# Designing an antibody Fv against a Eubacterium thioredoxin family protein

The target was a thioredoxin family protein from Eubacterium.

Target sequence: MIKIIDCYTPWCVACKNTDVIMESIKDIYEKKVEIQKIDMDKHPEIAEKLGVRSVPAVFFIKNGEVQEAVYGVKLLEQYYEILEKLLVEENV

Starting Fv, with heavy and light chains each numbered sequentially: VH: EVQLQQSGAELVRPGALVKLSCKASGFTLSRSFMHWVKQRPEQGLEWIGRIIPYPGSIIYDPKFQGKASITADTSSNTAYLQLSSLTSEDTAVYYCARAGKGIGAGRLAYWGQGTSVTVSS VL: DIQMTQSPASLSVSVGETVTITCRASENINKFLAWYQQKQGKSPQLLVYAASILADGVPSRFSGSGSGTQYSLKINSLQSEDFGNYYCQHGGISRIWTFGGGTKLEIK

Backbone model:
Amino acid sequence: MIKIIDCYTPWCVACKNTDVIMESIKDIYEKKVEIQKIDMDKHPEIAEKLGVRSVPAVFFIKNGEVQEAVYGVKLLEQYYEILEKLLVEENV
Amino acid sequence: EVQLQQSGAELVRPGALVKLSCKASGFTLSRSFMHWVKQRPEQGLEWIGRIIPYPGSIIYDPKFQGKASITADTSSNTAYLQLSSLTSEDTAVYYCARAGKGIGAGRLAYWGQGTSVTVSS
Amino acid sequence: DIQMTQSPASLSVSVGETVTITCRASENINKFLAWYQQKQGKSPQLLVYAASILADGVPSRFSGSGSGTQYSLKINSLQSEDFGNYYCQHGGISRIWTFGGGTKLEIK
């Protein structure tokens, strides 16, 4: 199972693009993916731990370790390539 | 139960245009990966392209760029394949298929019954 | 663009035999490979995905294996319902999808 940390703030307009992509990912991968949205204004300690300097920022975690990070506005396909790689590696 | 119901056989003349349909039931088309595959008589399978209606993404094999147009109508839960400037090379069975979910989304888990298109003078 | 080379093109075998069909990719495809069965006059049906995972309802006499550029479908103890055409396929969400040329499996 892959955990996704979706870092956002309520005032982040660009984060709406990420929201749409996360909905699609949840629909496709269901129980294989856990998505946790984290408001960086309410949780600055998590922003510091992950090194988040701006939002949107998305982190892909496997076995408690960050495997990939995606910053800013990105295409749906970029997220799916990361997920397919990480999920296929689990199925060795 | 996931089902893909394709439109009926087509007999068309060279240079014509045809629009094939694929009606989905048992799932919502809007967030699904829908594919089109061509199979000429006694030949193998050729991938044409795929559509993700939401948030919106279409990819074609370069061989079908300009020949094929893939669209979807989410209100009727129906995908479409339009073929233009038909020639004898377009005589084939055309399948719609939905990708599987989870690991290895690069697979076609559900297939329609196919639509036969015959281009004759 | 990735080329998929499938062999053999045809096989003539008897019920109860074991066969292996191979598929070679022009580059490393990291196990993003599926196998399909197509019986005469029918739509293709998924057998194996992610190189080695059997699709739901597929008999255990089917197995897939491979990594990198080399992949195989093995059918143990062929049954009469196993005759038909077999295709390998590579694809991904952001990639162009490619089928192998096919293998026709016939009754000897």
């Amino acid at each position: 199972m892959i955990k996704i940390i979706d870092c956002y703030t309520p005032w982040c307009v660009a984060c709406k693009n990420t929201d749409v992509i996360m909905e699609s990912i949840k629909d496709i991968y269901e129980k294989k993916v856990e998505i946790q949205k984290i408001d960086m204004d309410k949780h600055p300690e998590i922003a510091e731990k992950l090194g988040v300097r701006s939002v949107p920022a998305v982190f892909f975690i496997k076995n408690g370790e960050v495997q990939e990070a995606v910053y800013g506005v990105k295409l749906l396909e970029q997220y799916y390539e990361i997920l397919e790689k990480l999920l296929v590696e689990e199925n060795v | 139960e996931v089902q893909l119901q394709q439109s009926g056989a087509e007999l068309v003349r060279p240079g014509a245009l045809v629009k094939l349909s694929c009606k989905a039931s048992g799932f919502t088309l809007s967030r699904s990966f829908m594919h089109w595959v061509k199979q000429r008589p006694e030949q193998g399978l050729e991938w044409i392209g795929r559509i993700i209606p939401y948030p919106g993404s279409i990819i074609y094999d370069p061989k079908f760029q300009g020949k094929a147009s893939i669209t979807a109508d989410t209100s009727s839960n129906t995908a479409y394949l339009q073929l233009s400037s038909l020639t004898s090379e377009d005589t084939a069975v055309y399948y719609c298929a939905r990708a599987g979910k989870g690991i290895g989304a690069g697979r076609l888990a559900y297939w329609g019954q196919g639509t036969s298109v015959t281009v004759s003078s | 663009d990735i080329q998929m080379t499938q062999s053999p093109a045809s096989l003539s075998v008897s019920v109860g035999e074991t066969v292996t069909i191979t598929c070679r990719a022009s580059e490393n495809i990291n196990k993003f490979l599926a196998w399909y069965q197509q019986k005469q006059g029918k739509s293709p049906q998924l057998l194996v995905y992610a190189a080695s995972i059997l699709a739901d309802g597929v008999p255990s006499r089917f197995s897939g294996s491979g990594s990198g550029t080399q992949y195989s479908l093995k059918i143990n103890s062929l049954q009469s319902e196993d005759f038909g055409n077999y295709y390998c396929q590579h694809g991904g969400i952001s990639r162009i999808w490619t089928f192998g040329g096919g293998t026709k499996l016939e009754i000897k």

All structures and effects described here were computed, and none was measured experimentally.

## The heavy and light loops

The first mutant combined heavy R to W at position 31, heavy P to N at position 55 and light N to L at position 30. The starting design could not be placed reliably on the target, so the old residues had no known partners. The combination was expected to hurt. Its placement was also uncertain, leaving no structural explanation, and the start remained the working design.

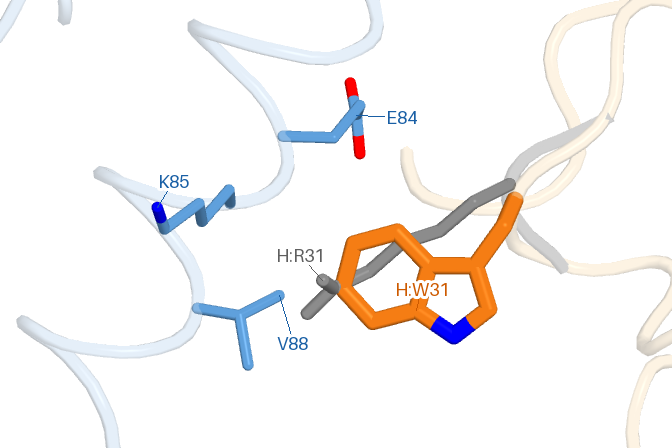
Heavy R to W at position 31 near target E84, K85 and V88, with the old binder overlaid on the new pose (old side chain gray, new orange, target blue). These views use one predicted model apiece and draw its polar contacts as dashes; the text counts only contacts that most of the models share.

Heavy Y to F at position 54, heavy G to L at position 102 and light K to R at position 31 came next, again with no dependable contacts beforehand. Predicted binding hardly changed. The complex stayed ill defined, and the mutations were set aside.

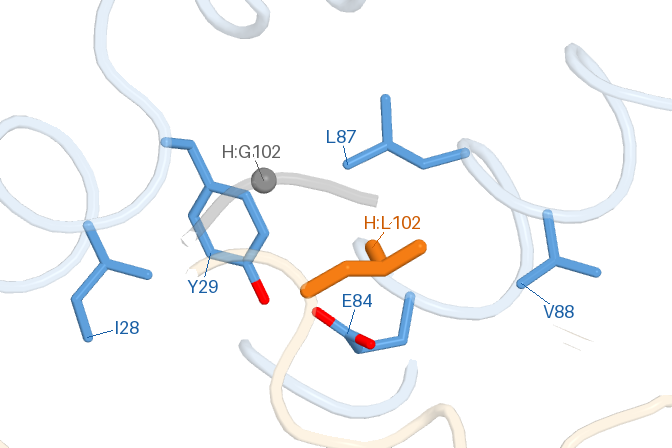
Heavy G to L at position 102, with target I28, Y29, E84, L87 and V88.

Another mutant of the starting design carried heavy I to L at position 58, heavy A to D at position 109 and light G to S at position 92. It was predicted to strengthen binding and became the working design. A defined pose emerged, in which light S92 hydrogen-bonded to target E84 while neither new heavy residue made steady contact. A serine hydroxyl suits a carboxylate, but the gain could not be assigned to any one mutation.

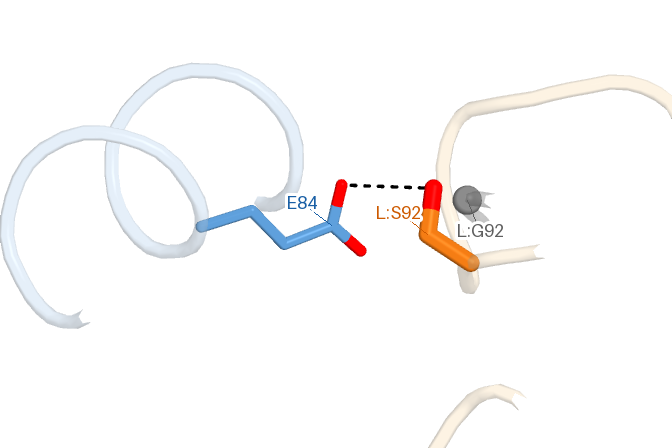
Light G to S at position 92, with target E84.

## Around target S24 and L76

Heavy I52, in CDR-H2, only grazed target L76. Changing I to L at position 52 was expected to help greatly, and the mutation was kept. Leucine brushed target S24 as well as L76, while heavy Y54 lost a hydrogen bond to target E23. These contacts did not explain so large a gain; moving the side-chain branch away from the backbone may have let the loop settle better.

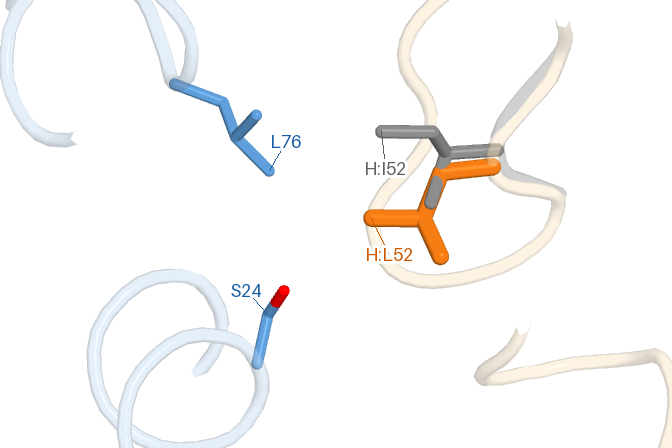
Heavy I to L at position 52, with target S24 and L76.

The next mutation was heavy P to A at position 55, where proline lay against target V20, I21 and L76. Stronger binding was predicted, so alanine was carried forward. It touched V20 and L76 only lightly, but heavy Y54 now packed against target E23 and S24 and hydrogen-bonded to the S24 backbone. Removing the rigid ring probably let this neighbor move closer, outweighing the loss of bonds from heavy R50 and S57 to target E77.

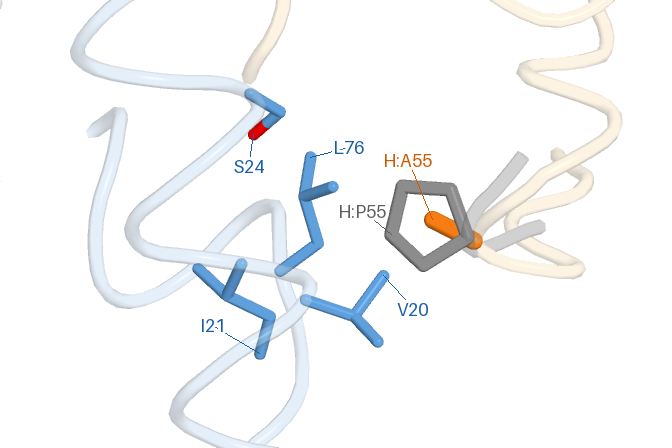
Heavy P to A at position 55, with target V20, I21, S24 and L76.

Light K31 had no lasting contact with the target. The mutation K to L at position 31 was predicted to weaken binding and was dropped. Leucine found no partner either. Heavy R50 regained its salt bridge to target E77, but heavy Y54 no longer packed on target S24, nor heavy S57 on L76. The cause appeared indirect, perhaps a shifted pose or the loss of positive charge near an acidic surface.

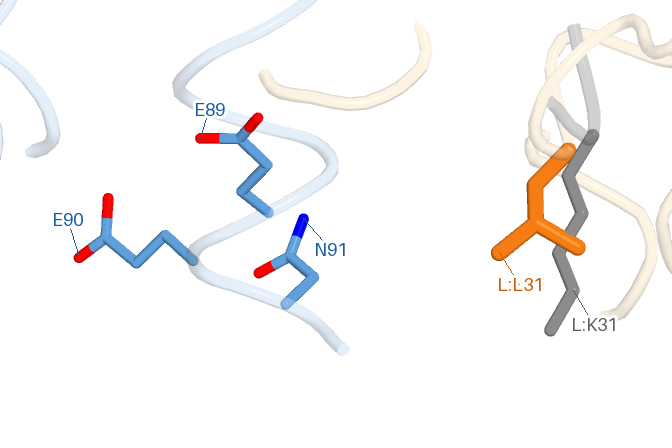
Light K to L at position 31, with target E89, E90 and N91.

One mutant joined heavy S to R at position 32, heavy Y to F at position 54 and light W to S at position 97. Of the old residues, only Y54 held steady contacts, lying against target V20, E23 and S24 and bonding to the S24 backbone. Together the mutations were expected to help, and all three entered the working design.

Heavy F54 kept the packing without the hydroxyl, while heavy R32 and light S97 made no steady contact. Heavy R50 and S57 recovered their bonds to target E77, and heavy K101 bonded to the target D27 backbone. The light chain gave up the S92 bond to target E84 and some packing on I28 and E77. The benefit may have come from this overall resettling, with no single mutation identifiable as its source.

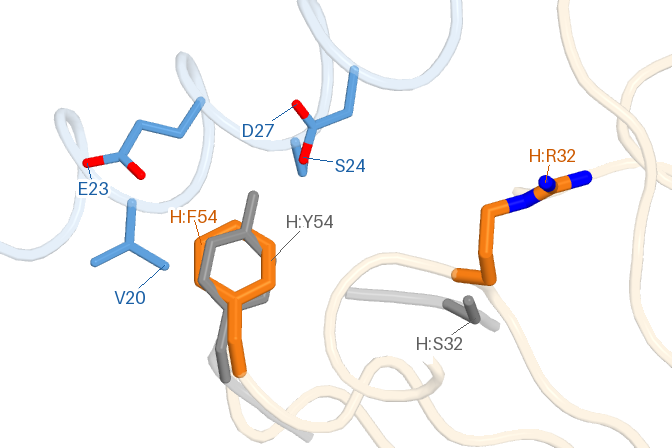
Heavy Y to F at position 54 and S to R at position 32, with target V20, E23, S24 and D27.

## The acidic patches and their neighbors

The heavy chain then received L to H at position 52, F to I at position 54 and K to Y at position 101. L52 had skimmed target S24 and L76, and F54 had covered V20, E23 and S24. K101 had packed on target I28, bonded to the D27 backbone and formed a salt bridge with E30. This mutant was predicted to weaken binding and was discarded. Heavy H52 packed on S24, but I54 scarcely reached V20, and Y101 rested on D27 and I28 without either polar bond. Losing the broad ring, the charge or both could have been responsible.

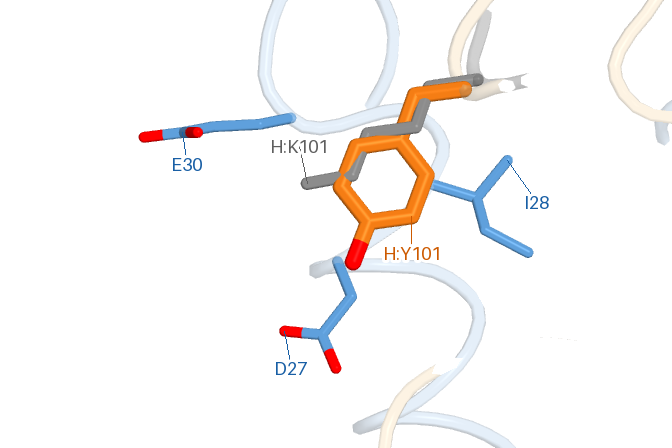
Heavy K to Y at position 101, with target D27, I28 and E30.

Heavy S to R at position 57 and I to L at position 59 were paired with light S to D at position 92. Both heavy residues had contacted target E77, S57 through a hydrogen bond; S57 also lay against L76, and light S92 grazed E84. The set was expected to hurt and was not kept. Heavy R57 stayed on L76 without bonding to E77, heavy L59 barely reached E77, and light D92 lost contact. Despite new contacts elsewhere, including a bond from heavy G104 to E84, light I93 and S94 lost their backbone bonds to that residue. Repulsion between D92 and E84 was one plausible cause.

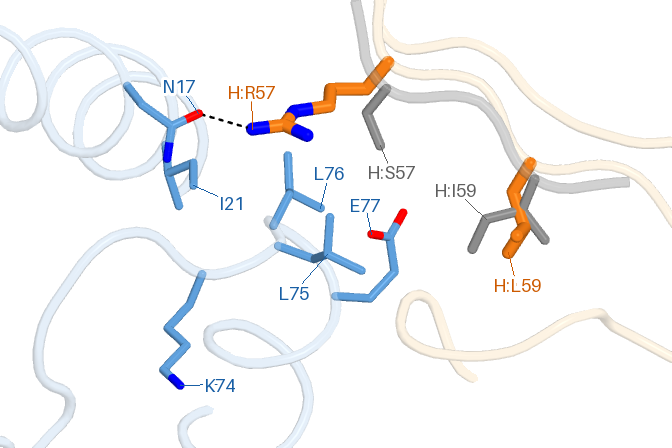
Heavy S to R at position 57 and I to L at position 59, with target I21, K74, L76 and E77.

The following mutant had heavy R to Y at position 31, heavy K to N at position 101 and light S to T at position 94. R31 had formed salt bridges with target E23 and D27, and K101 with E30. S94 had packed on target Y80 and E81 and bonded to E84 through both backbone and side chain. Much weaker binding was predicted, and the working design stood. The mutant had no reliable pose. Stripping positive charges from an acidic patch was a likely reason, although threonine's extra methyl group might also have contributed.

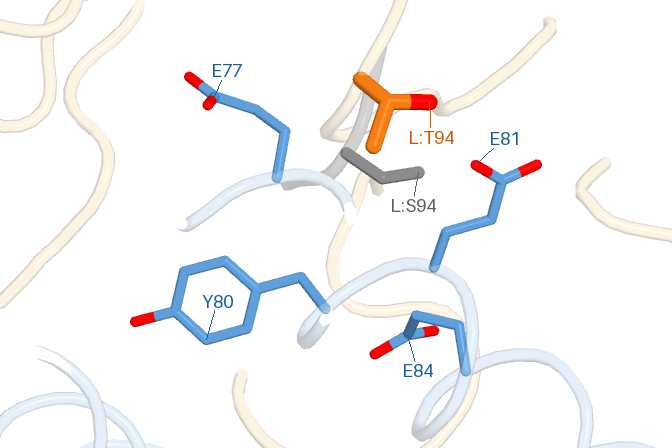
Light S to T at position 94, with target E77, Y80, E81 and E84.

## From target E77 across to V88

Heavy S to G at position 57 removed the side chain that packed on target L76 and hydrogen-bonded to E77. The predicted effect was negligible, and serine stayed. Glycine kept only a faint contact with L76, suggesting that the hydrogen bond was dispensable.

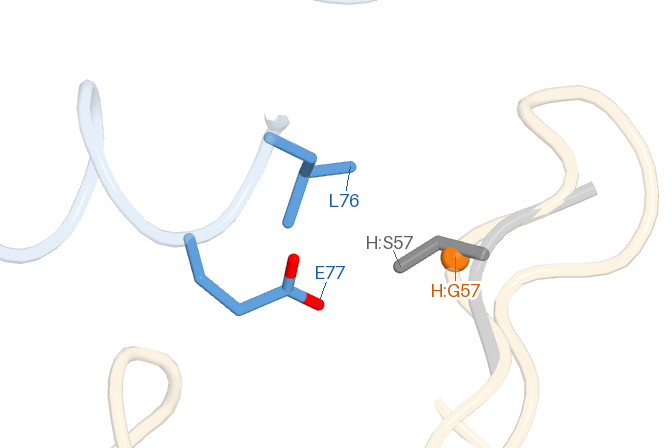
Heavy S to G at position 57, with target L76 and E77.

In CDR-H3, heavy I103 rested against target K32 and L87. With I to L at position 103, predicted binding remained about the same, and isoleucine was retained. Leucine packed on K32 alone, so the L87 contact apparently added little.

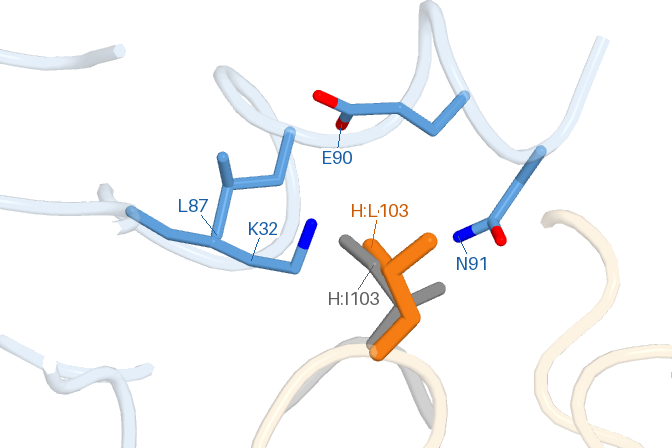
Heavy I to L at position 103, with target K32, L87, E90 and N91.

Heavy L to T at position 58 accompanied light N to Y at position 30 and light S to L at position 92. L58 had no steady partner, N30 lay against target V88, and S92 just touched E84. The mutant was expected neither to help nor to hurt, and was not adopted. Heavy T58 remained out of contact, light Y30 covered K85 and V88, and light L92 packed on E84. Gains seemed to be offset by losses, including light F32 on V88 and the heavy K101 bond to the target D27 backbone.

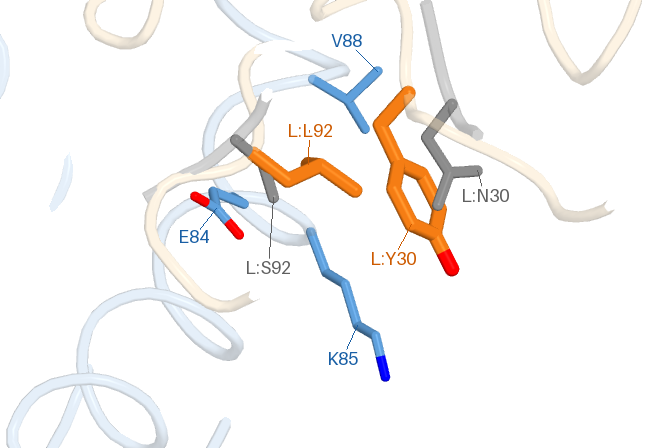
Light N to Y at position 30 and S to L at position 92, with target E84, K85 and V88.

## Around target I28 and Y80

Heavy L to N at position 52 was combined with light I to L at position 93 and light S to A at position 97. L52 had lightly touched target S24 and L76, I93 had packed on Y80 with its backbone bonded to E84, and S97 had no steady contact. These mutations were predicted to weaken binding sharply and were rejected.

Light L93 preserved the old contacts, light A97 made none, and heavy N52 additionally brushed Y80. Heavy K101 gained a salt bridge to target D27, but heavy R31 lost its bridge to E23, and heavy F33 and I59 left target L76 and E77, respectively. A polar amide beside hydrophobic L76 may have disturbed this region, though that mutation was not tested alone.

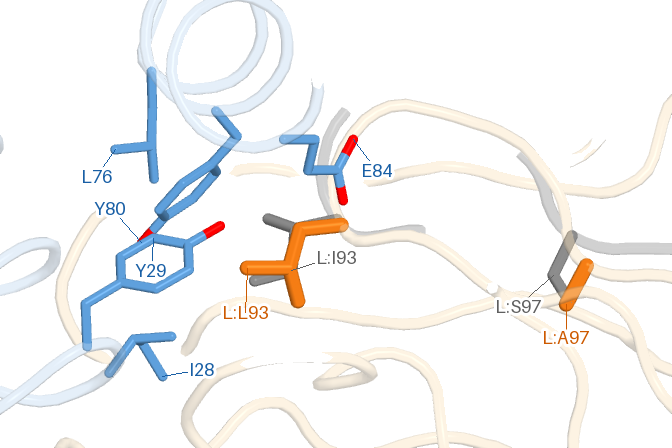
Light I to L at position 93 and S to A at position 97, with target I28, Y29, L76, Y80 and E84.

Heavy G to S at position 102, heavy A to G at position 105 and light N to L at position 30 were made together. G102 had shared a backbone hydrogen bond with target I28, A105 had grazed I28, and N30 had packed on V88. No appreciable change in binding was predicted, so the working design was left alone. Heavy G105 lost contact, but heavy S102 kept the backbone bond and light L30 still met V88, which probably explained the tolerance.

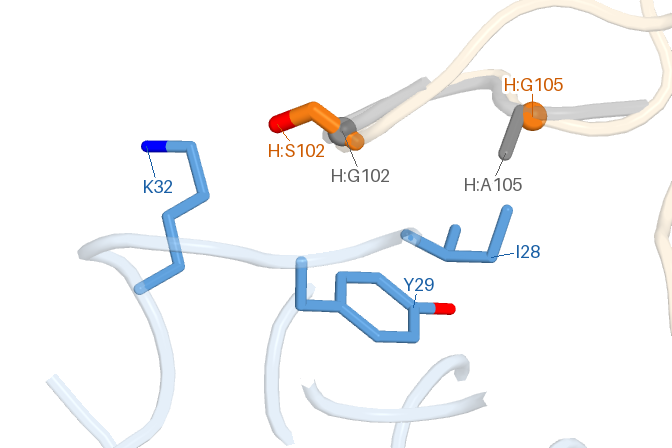
Heavy G to S at position 102 and A to G at position 105, with target I28, Y29 and K32.

Heavy K to H at position 101 replaced the lysine that engaged the target D27 backbone, I28 and E30. This mutation was expected to hurt, and lysine was kept. Histidine preserved the D27 bond and the I28 packing but lost the E30 salt bridge. Since it is shorter and mostly uncharged at neutral pH, the result suggested that a long, positive side chain mattered here.

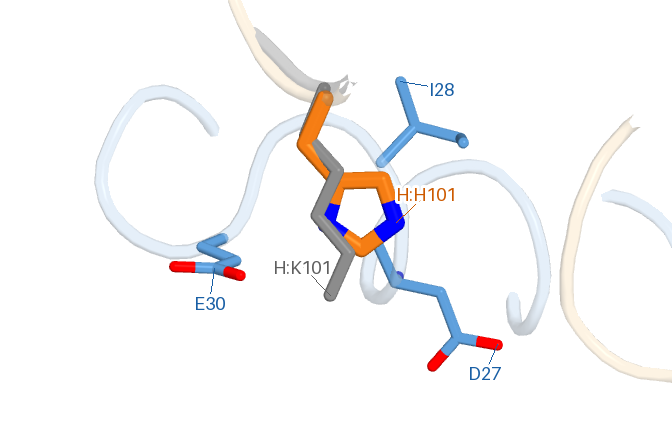
Heavy K to H at position 101, with target D27, I28 and E30.

## What this target wants from a binder

The best design carried heavy R32, L52, F54, A55, L58 and D109 with light S92 and S97. It had a confidently modelled interface and was predicted to bind far more strongly than the start.

Final sequence: VH: EVQLQQSGAELVRPGALVKLSCKASGFTLSRRFMHWVKQRPEQGLEWIGRILPFAGSLIYDPKFQGKASITADTSSNTAYLQLSSLTSEDTAVYYCARAGKGIGAGRLDYWGQGTSVTVSS VL: DIQMTQSPASLSVSVGETVTITCRASENINKFLAWYQQKQGKSPQLLVYAASILADGVPSRFSGSGSGTQYSLKINSLQSEDFGNYYCQHGSISRISTFGGGTKLEIK

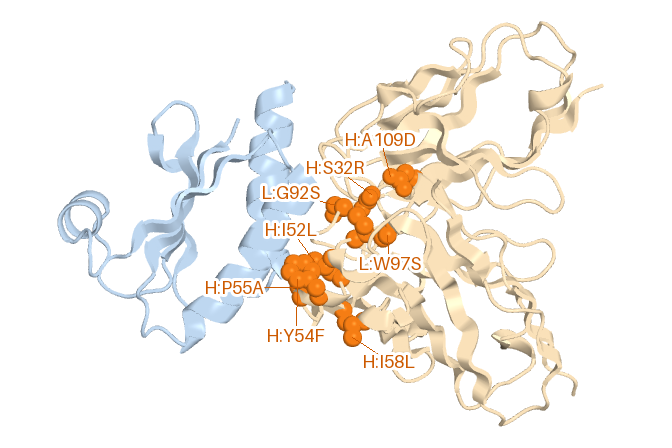
The final complex, with the target pale blue, the binder pale orange and side chains that differ from the start as orange spheres.

The predictions favored long, positive side chains facing the target's acidic residues: heavy K101 at E30 and, less directly supported, heavy R31 at E23 and D27. Between the charges they favored nonpolar packing, with heavy F33 on target I28, L76 and Y80 and an aromatic ring at heavy 54 over V20, E23 and S24. Leucine at heavy 52 and alanine at heavy 55 each helped in the models, apparently by letting that loop fit better.

Backbone bonds completed the modelled interface, from heavy G102 to target I28 and from light I93 and S94 to target E84, with those light residues also packing on Y80. Heavy R50 and S57 bonded to target E77 but seemed less critical. Glycine at heavy 57, leucine at heavy 103 and larger residues at light 30 appeared tolerated.

The predictions argued against replacing heavy K101, or swapping light K31 for leucine. More tentatively, since these mutations came only in combinations, they disfavored polar residues at heavy 52, losing the ring at heavy 54 or the charge at heavy 31, and placing an acid at light 92 beside target E84.